The starting design was a 93-residue helical minibinder against H/ACA ribonucleoprotein complex subunit 2 from Tetrapoda.

Target sequence: MTKVKKESKSPERTYQELLVNLNPVAQPLASRKLSKKLYKCIKKGVKQKQIRRGVKEVQKFINKGEQGIVVLAGDTLPIEVYCHLPVMCEDHKLPYIYVPSKVDLGAAAGSKRPTCVIMVKAHMDYQEAYDECLEEVQAHPLPL

Starting design: SRLRREYLRALRELFSELAELKREFERLKREAGLDDEEDPEAVANSPEAQEAARKMLAAGERAARRSPSPEFARFLVEVVQENARHFLEVLAQ

The binder lay against the target through helices 1 and 4. On helix 1, R4, R5 and K22 formed salt bridges with target E90, D91 and E80, respectively, while L8, L11 and F15 covered a surface that included target V25, I79, C83 and P86. On helix 4, F75, V79 and E82 met the target loop around P24, N83 hydrogen-bonded to target E80, and H86 rested on target L77. All structures and binding effects described here were computed, not measured in a laboratory.

## Step 1: R4→V

Predicted affinity fell with R4→V on helix 1. Arginine had formed a salt bridge with target E90, hydrogen-bonded to target Y96 and touched target L142. A short, nonpolar valine can make neither polar bond, which may explain why the variant could not be placed reliably.

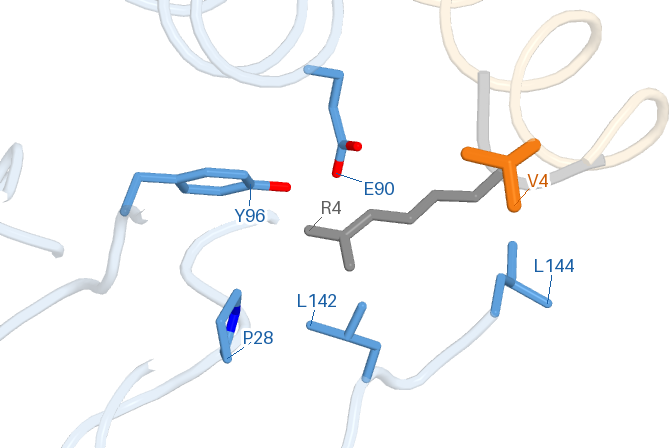
R4→V laid onto the earlier pose, with the old side chain in gray, the new one in orange and target residues, including E90, Y96 and L142, in blue. Each close-up shows one of several predicted models, with close polar atoms joined by dashes; the discussion ignores those that don't recur across predictions.

## Step 2: H86→Y

H86→Y on helix 4 left predicted affinity about level. The larger ring kept histidine's contact with target L77 and added target P78, while binder A19 lost touch with target E80. The starting design remained the current lead.

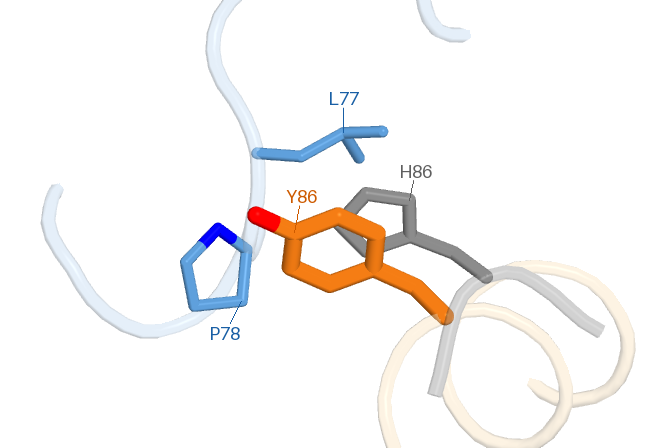
H86→Y beside target L77 and P78.

## Step 3: E82→M

E82→M on helix 4 was inferior by the score. Glutamate had rested on target P24. Methionine might seem a natural partner for a proline ring, but the variant had no dependable pose, so the contacts left the loss unexplained.

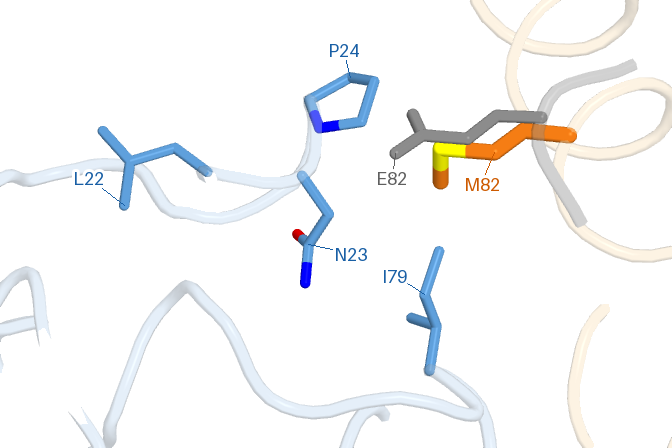
E82→M with target L22, N23, P24 and I79.

## Step 4: V79→A

With V79→A on helix 4, predicted affinity rose sharply. Valine had pressed against target P24 and V25, whereas alanine only grazed them and target I79. Elsewhere, binder R4 gained a hydrogen bond to the backbone of target Q27, L11 reached target C83 and E78 met target P24, while F75 left target P24 and V25.

These scattered shifts suggest that the branched valine had acted as a wedge, and that a lone methyl group let both helices settle. This variant became the current lead.

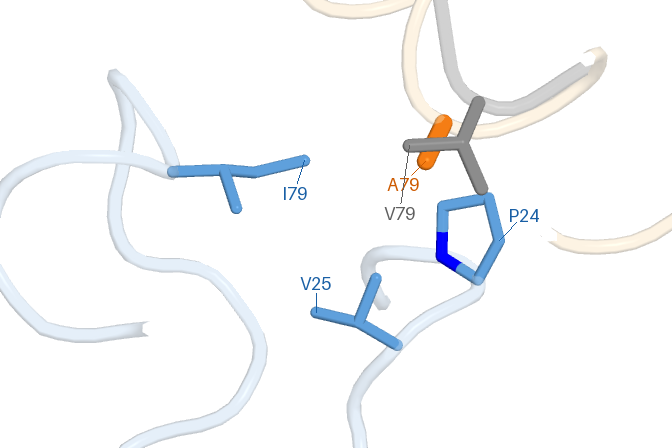
V79→A facing target P24, V25 and I79.

## Step 5: E78→K

E78→K on helix 4 was computed to be strongly unfavorable. Glutamate had just gained its contact with target P24, and the lysine variant found no reliable placement. The change reversed a charge, but glutamate had made no salt bridge to the target, so the cause was unclear.

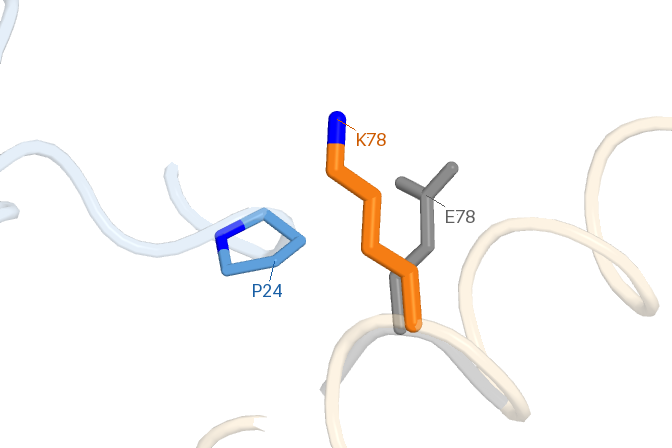
E78→K laid onto the earlier pose beside target P24.

## Step 6: A79→I

Predicted affinity fell steeply with A79→I. Alanine had only skimmed target P24, V25 and I79, and with isoleucine the pose became uncertain. Both valine and isoleucine thus fared far worse than alanine, pointing to a space too tight for a branched side chain.

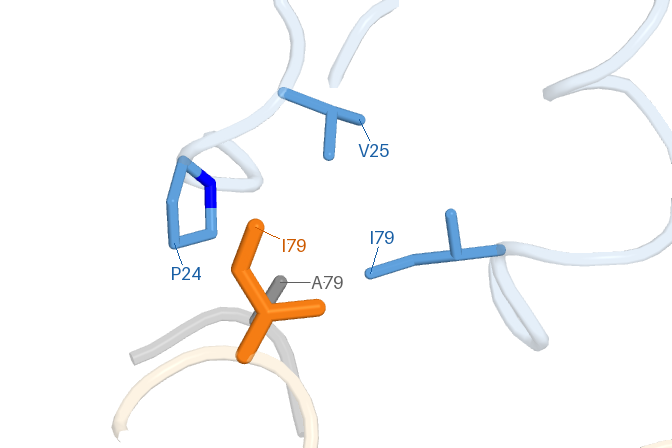
Binder A79→I among target P24, V25 and I79.

## Step 7: E71→L + H86→I

The helix 4 pair E71→L + H86→I was far inferior by the score. E71 had brushed target P143 and H86 had leaned on target L77, but the variant could not be positioned with confidence. Losing the flat ring at position 86 may have mattered, although neither change was tested alone.

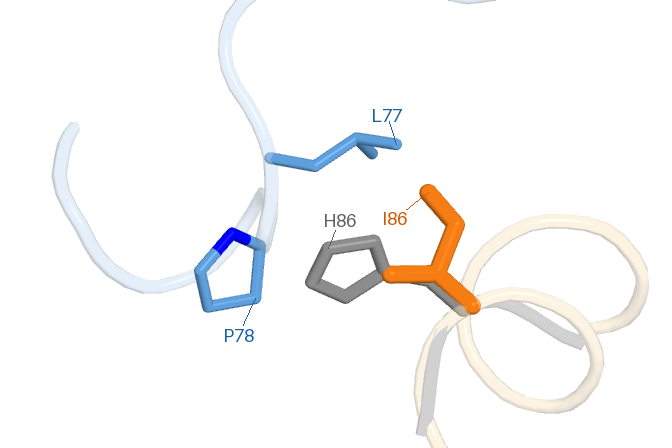
H86→I laid onto the earlier pose near target L77 and P78.

## Step 8: R4→K

R4→K made predicted affinity fall a long way. Arginine had linked target E90, Y96 and the Q27 backbone, and no trustworthy pose emerged with lysine. Lysine keeps the charge but lacks the broad guanidinium group that donates hydrogen bonds in several directions. Together with the valine result, this suggested that the site needed that whole group.

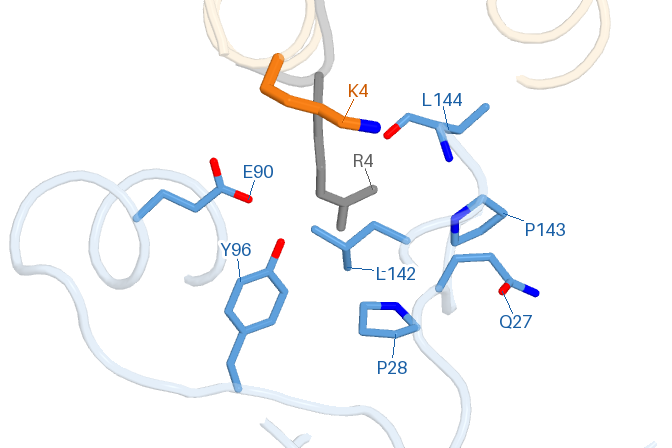
R4→K laid onto the earlier pose, with target residues including Q27, E90, Y96 and L142.

## Step 9: N83→L

N83→L on helix 4 was computed to be highly unfavorable. The asparagine amide had hydrogen-bonded to target E80. Leucine is similar in size but cannot make that bond, a likely reason why the variant lacked a well-defined pose.

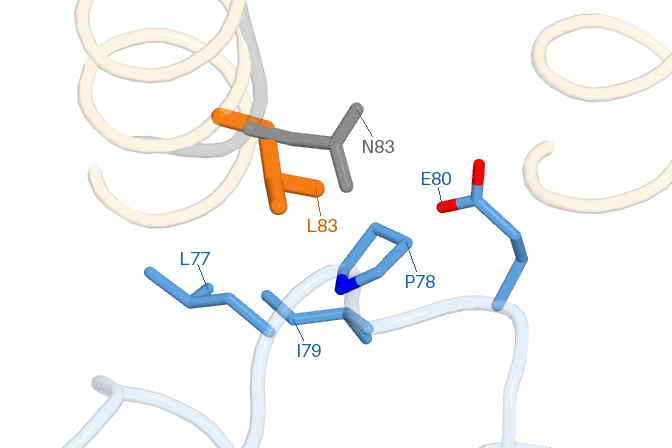
N83→L laid onto the earlier pose by target L77, P78, I79 and E80.

## Step 10: A19→Y + R85→Y

A large fall in predicted affinity followed A19→Y + R85→Y. On helix 1, A19 had sat against target E80, while R85 on helix 4 had no consistent target partner. A tyrosine at position 19 may have crowded target E80, but the pose was uncertain and the two changes could not be separated.

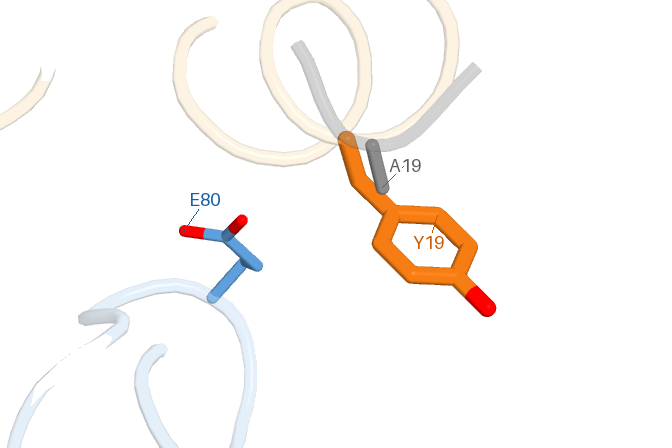
A19→Y next to target E80.

## Step 11: H86→Q

By the score, H86→Q was far inferior. Histidine had lain against target L77, and the glutamine variant had no settled placement. Since tyrosine had been tolerated in the starting design, this target loop may prefer a flat ring to a flexible polar chain.

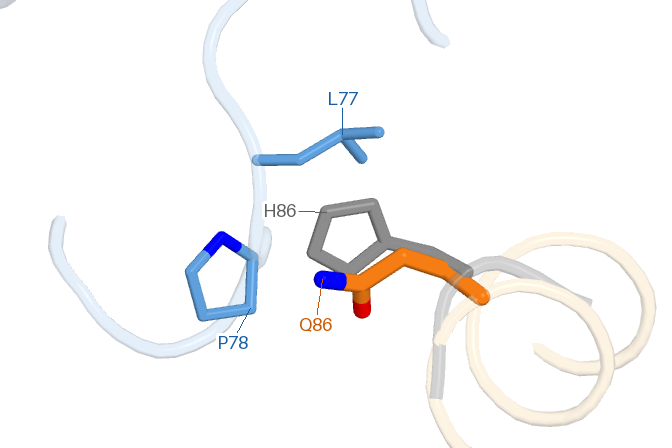
H86→Q beside target L77 and P78.

## Step 12: R12→E + F15→L

R12→E + F15→L on helix 1 was computed to be very unfavorable. Position 12 still touched target H84, and L15 kept the ring's contacts with target I79 and E80 while adding C83. Binder L11 lost target C83, and H86 gained target P78.

Such modest shifts did not explain so large a loss. A new negative charge near an acidic target helix, or a smaller hydrophobic side chain at position 15, could have been responsible.

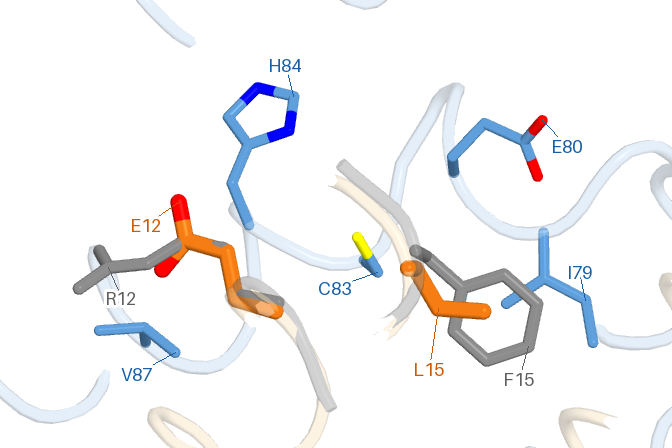
R12→E + F15→L with target I79, E80, C83, H84 and V87.

## Step 13: F75→I

F75→I on helix 4 was far superior by the score. In the current lead, phenylalanine had lain against target L144, whereas isoleucine engaged target P24 and V25. Binder E82 also gained target N23, and H86 gained target P78.

The compact, branched side chain probably fitted the nonpolar loop better, restoring contacts that this position had lost in step 4. The new current lead carried V79→A + F75→I.

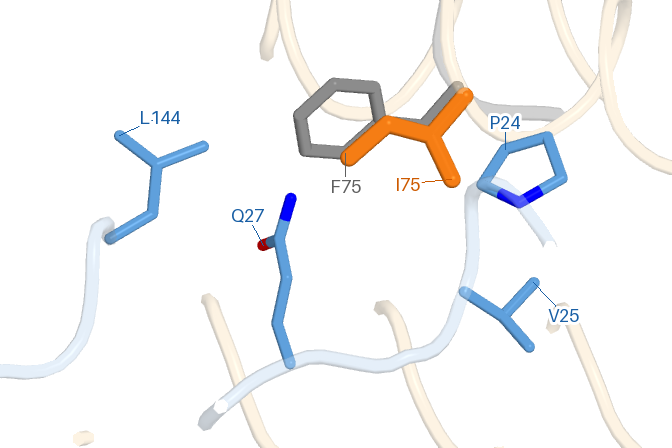
F75→I with target P24, V25, Q27 and L144.

## Step 14: F72→D

Predicted affinity fell heavily with F72→D on helix 4. Phenylalanine had covered target L144, which aspartate scarcely reached, and binder E71 lost its contact with that leucine too. A short, charged side chain was presumably a poor partner for this hydrophobic end of the target.

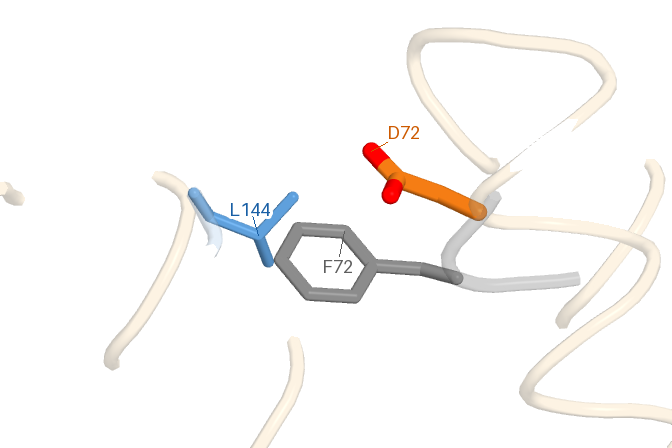
F72→D near target L144.

## Step 15: R12→V + F72→Y

R12→V + F72→Y was computed to be roughly neutral and was not kept. Valine retained the contact with target H84 and added C83, while tyrosine lay on target L144 as phenylalanine had. Set against step 14, this was consistent with a need for a broad nonpolar face at position 72.

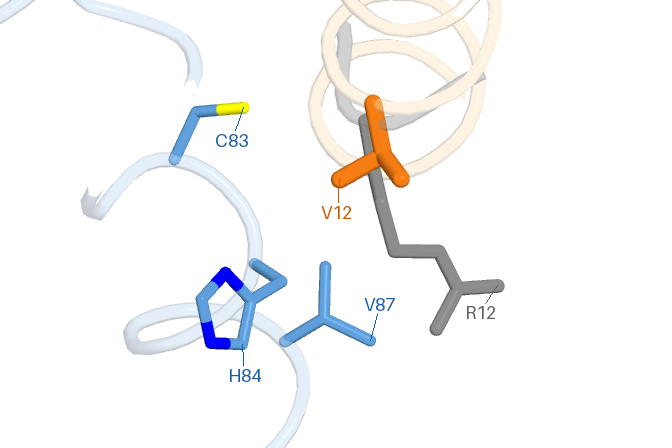
R12→V with target C83, H84 and V87.

## Step 16: E78→R

Predicted affinity hardly moved with E78→R, so the current lead stood. Arginine touched target P24 just as glutamate had. A positive charge was therefore acceptable here, and the contrast with lysine in step 5 could reflect either the side chain itself or the arrival of I75 in between.

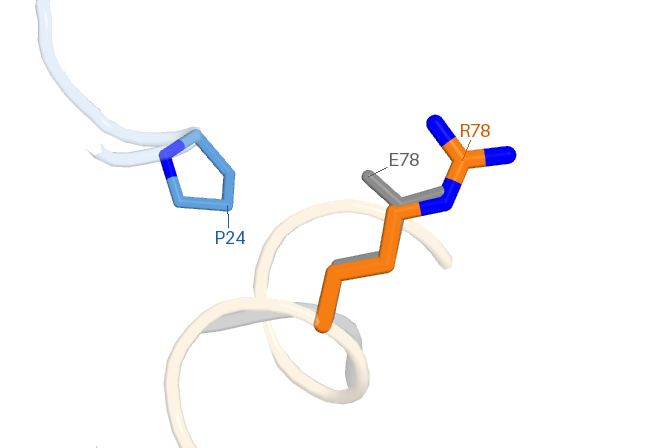
E78→R beside target P24.

## Step 17: E71→D

E71→D was about equal by the score and was not carried forward. Both acidic side chains touched target L144, suggesting that their exact length mattered little at this edge of the interface.

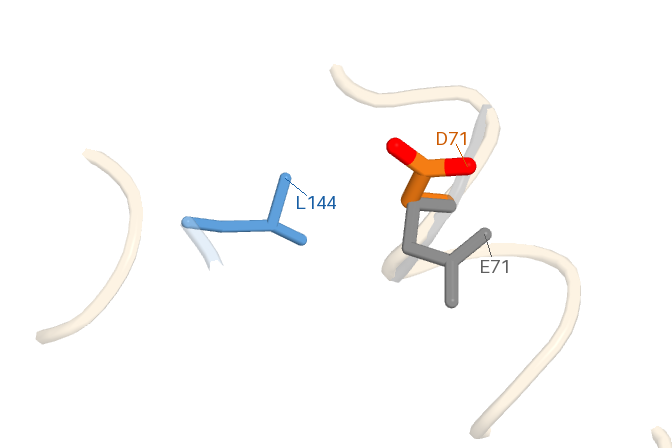
E71→D beside target L144.

## Step 18: L18→V + E82→V

L18→V + E82→V was computed to be favorable. On helix 1, L18 had made no lasting target contact, and V18 only brushed target E80. On helix 4, position 82 exchanged target N23 for P24 while keeping target L77. Binder K22 also came to lie against target E80.

A short nonpolar valine may suit the gap between proline and leucine better than glutamate or the long methionine tried earlier, but neither change was isolated. Both joined the current lead.

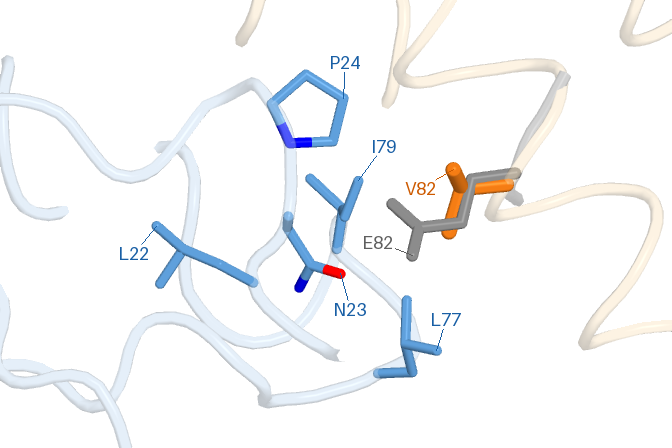
E82→V with target L22, N23, P24, L77 and I79.

## Step 19: R12→V

On its own, R12→V left predicted affinity essentially unchanged and was not adopted. Arginine had touched target H84 and V87, whereas valine touched target C83 and H84, and binder R9 lost a salt bridge with target D91. As in step 15, position 12 did not appear to need a positive charge.

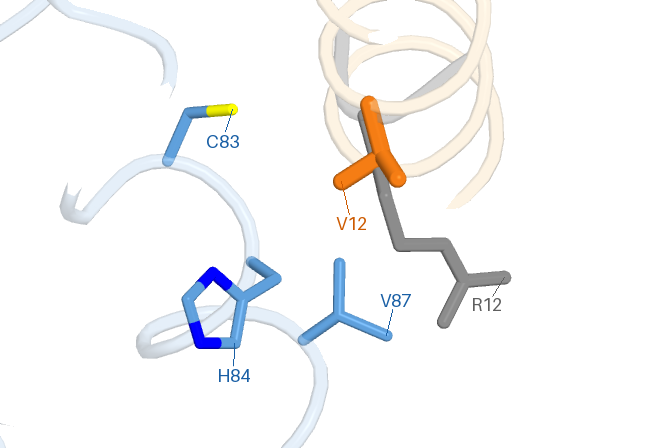
R12→V against target C83, H84 and V87.

## The final design

The best design came from step 18. It carried L18→V + F75→I + V79→A + E82→V, was far superior to the start by the score and had a confidently predicted interface.

Final sequence: SRLRREYLRALRELFSEVAELKREFERLKREAGLDDEEDPEAVANSPEAQEAARKMLAAGERAARRSPSPEFARILVEAVQVNARHFLEVLAQ

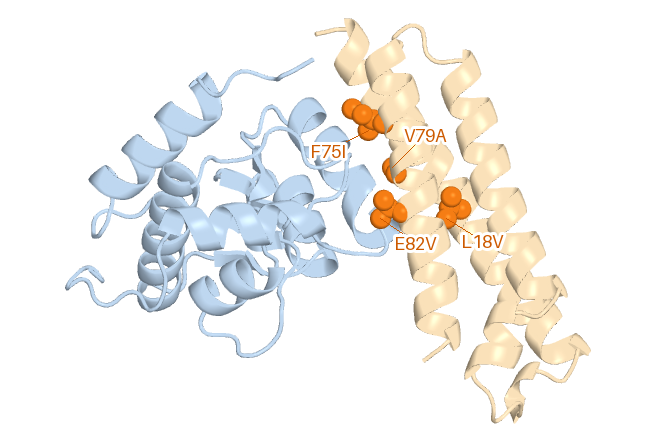
The final complex, with the target in pale blue, the binder in pale orange and the side chains that differ from the start as orange spheres.

## What this target wants

On helix 1, the predictions favored arginine at position 4, bonded to target E90, Y96 and the Q27 backbone. The best design also paired R5 and R9 with target D91 and K22 with target E80, with hydrophobic L8, L11 and F15 along the same face, although none of these was changed alone.

On helix 4, they favored close fit over bulk: alanine at 79 and isoleucine at 75 by target P24 and V25. They also favored an aromatic ring at 72 for target L144, asparagine at 83 for target E80 and the I79 backbone, and a ring at 86 for target L77 and P78. Valine at 82 was favorable together with valine at 18, and positions 12, 71 and 78 accepted some substitutions.

The predictions argued against replacing R4, even with lysine, and against branched side chains at 79, aspartate at 72, leucine at 83 and glutamine at 86. Lysine at 78 and methionine at 82 were also unfavorable in the designs where they were tried.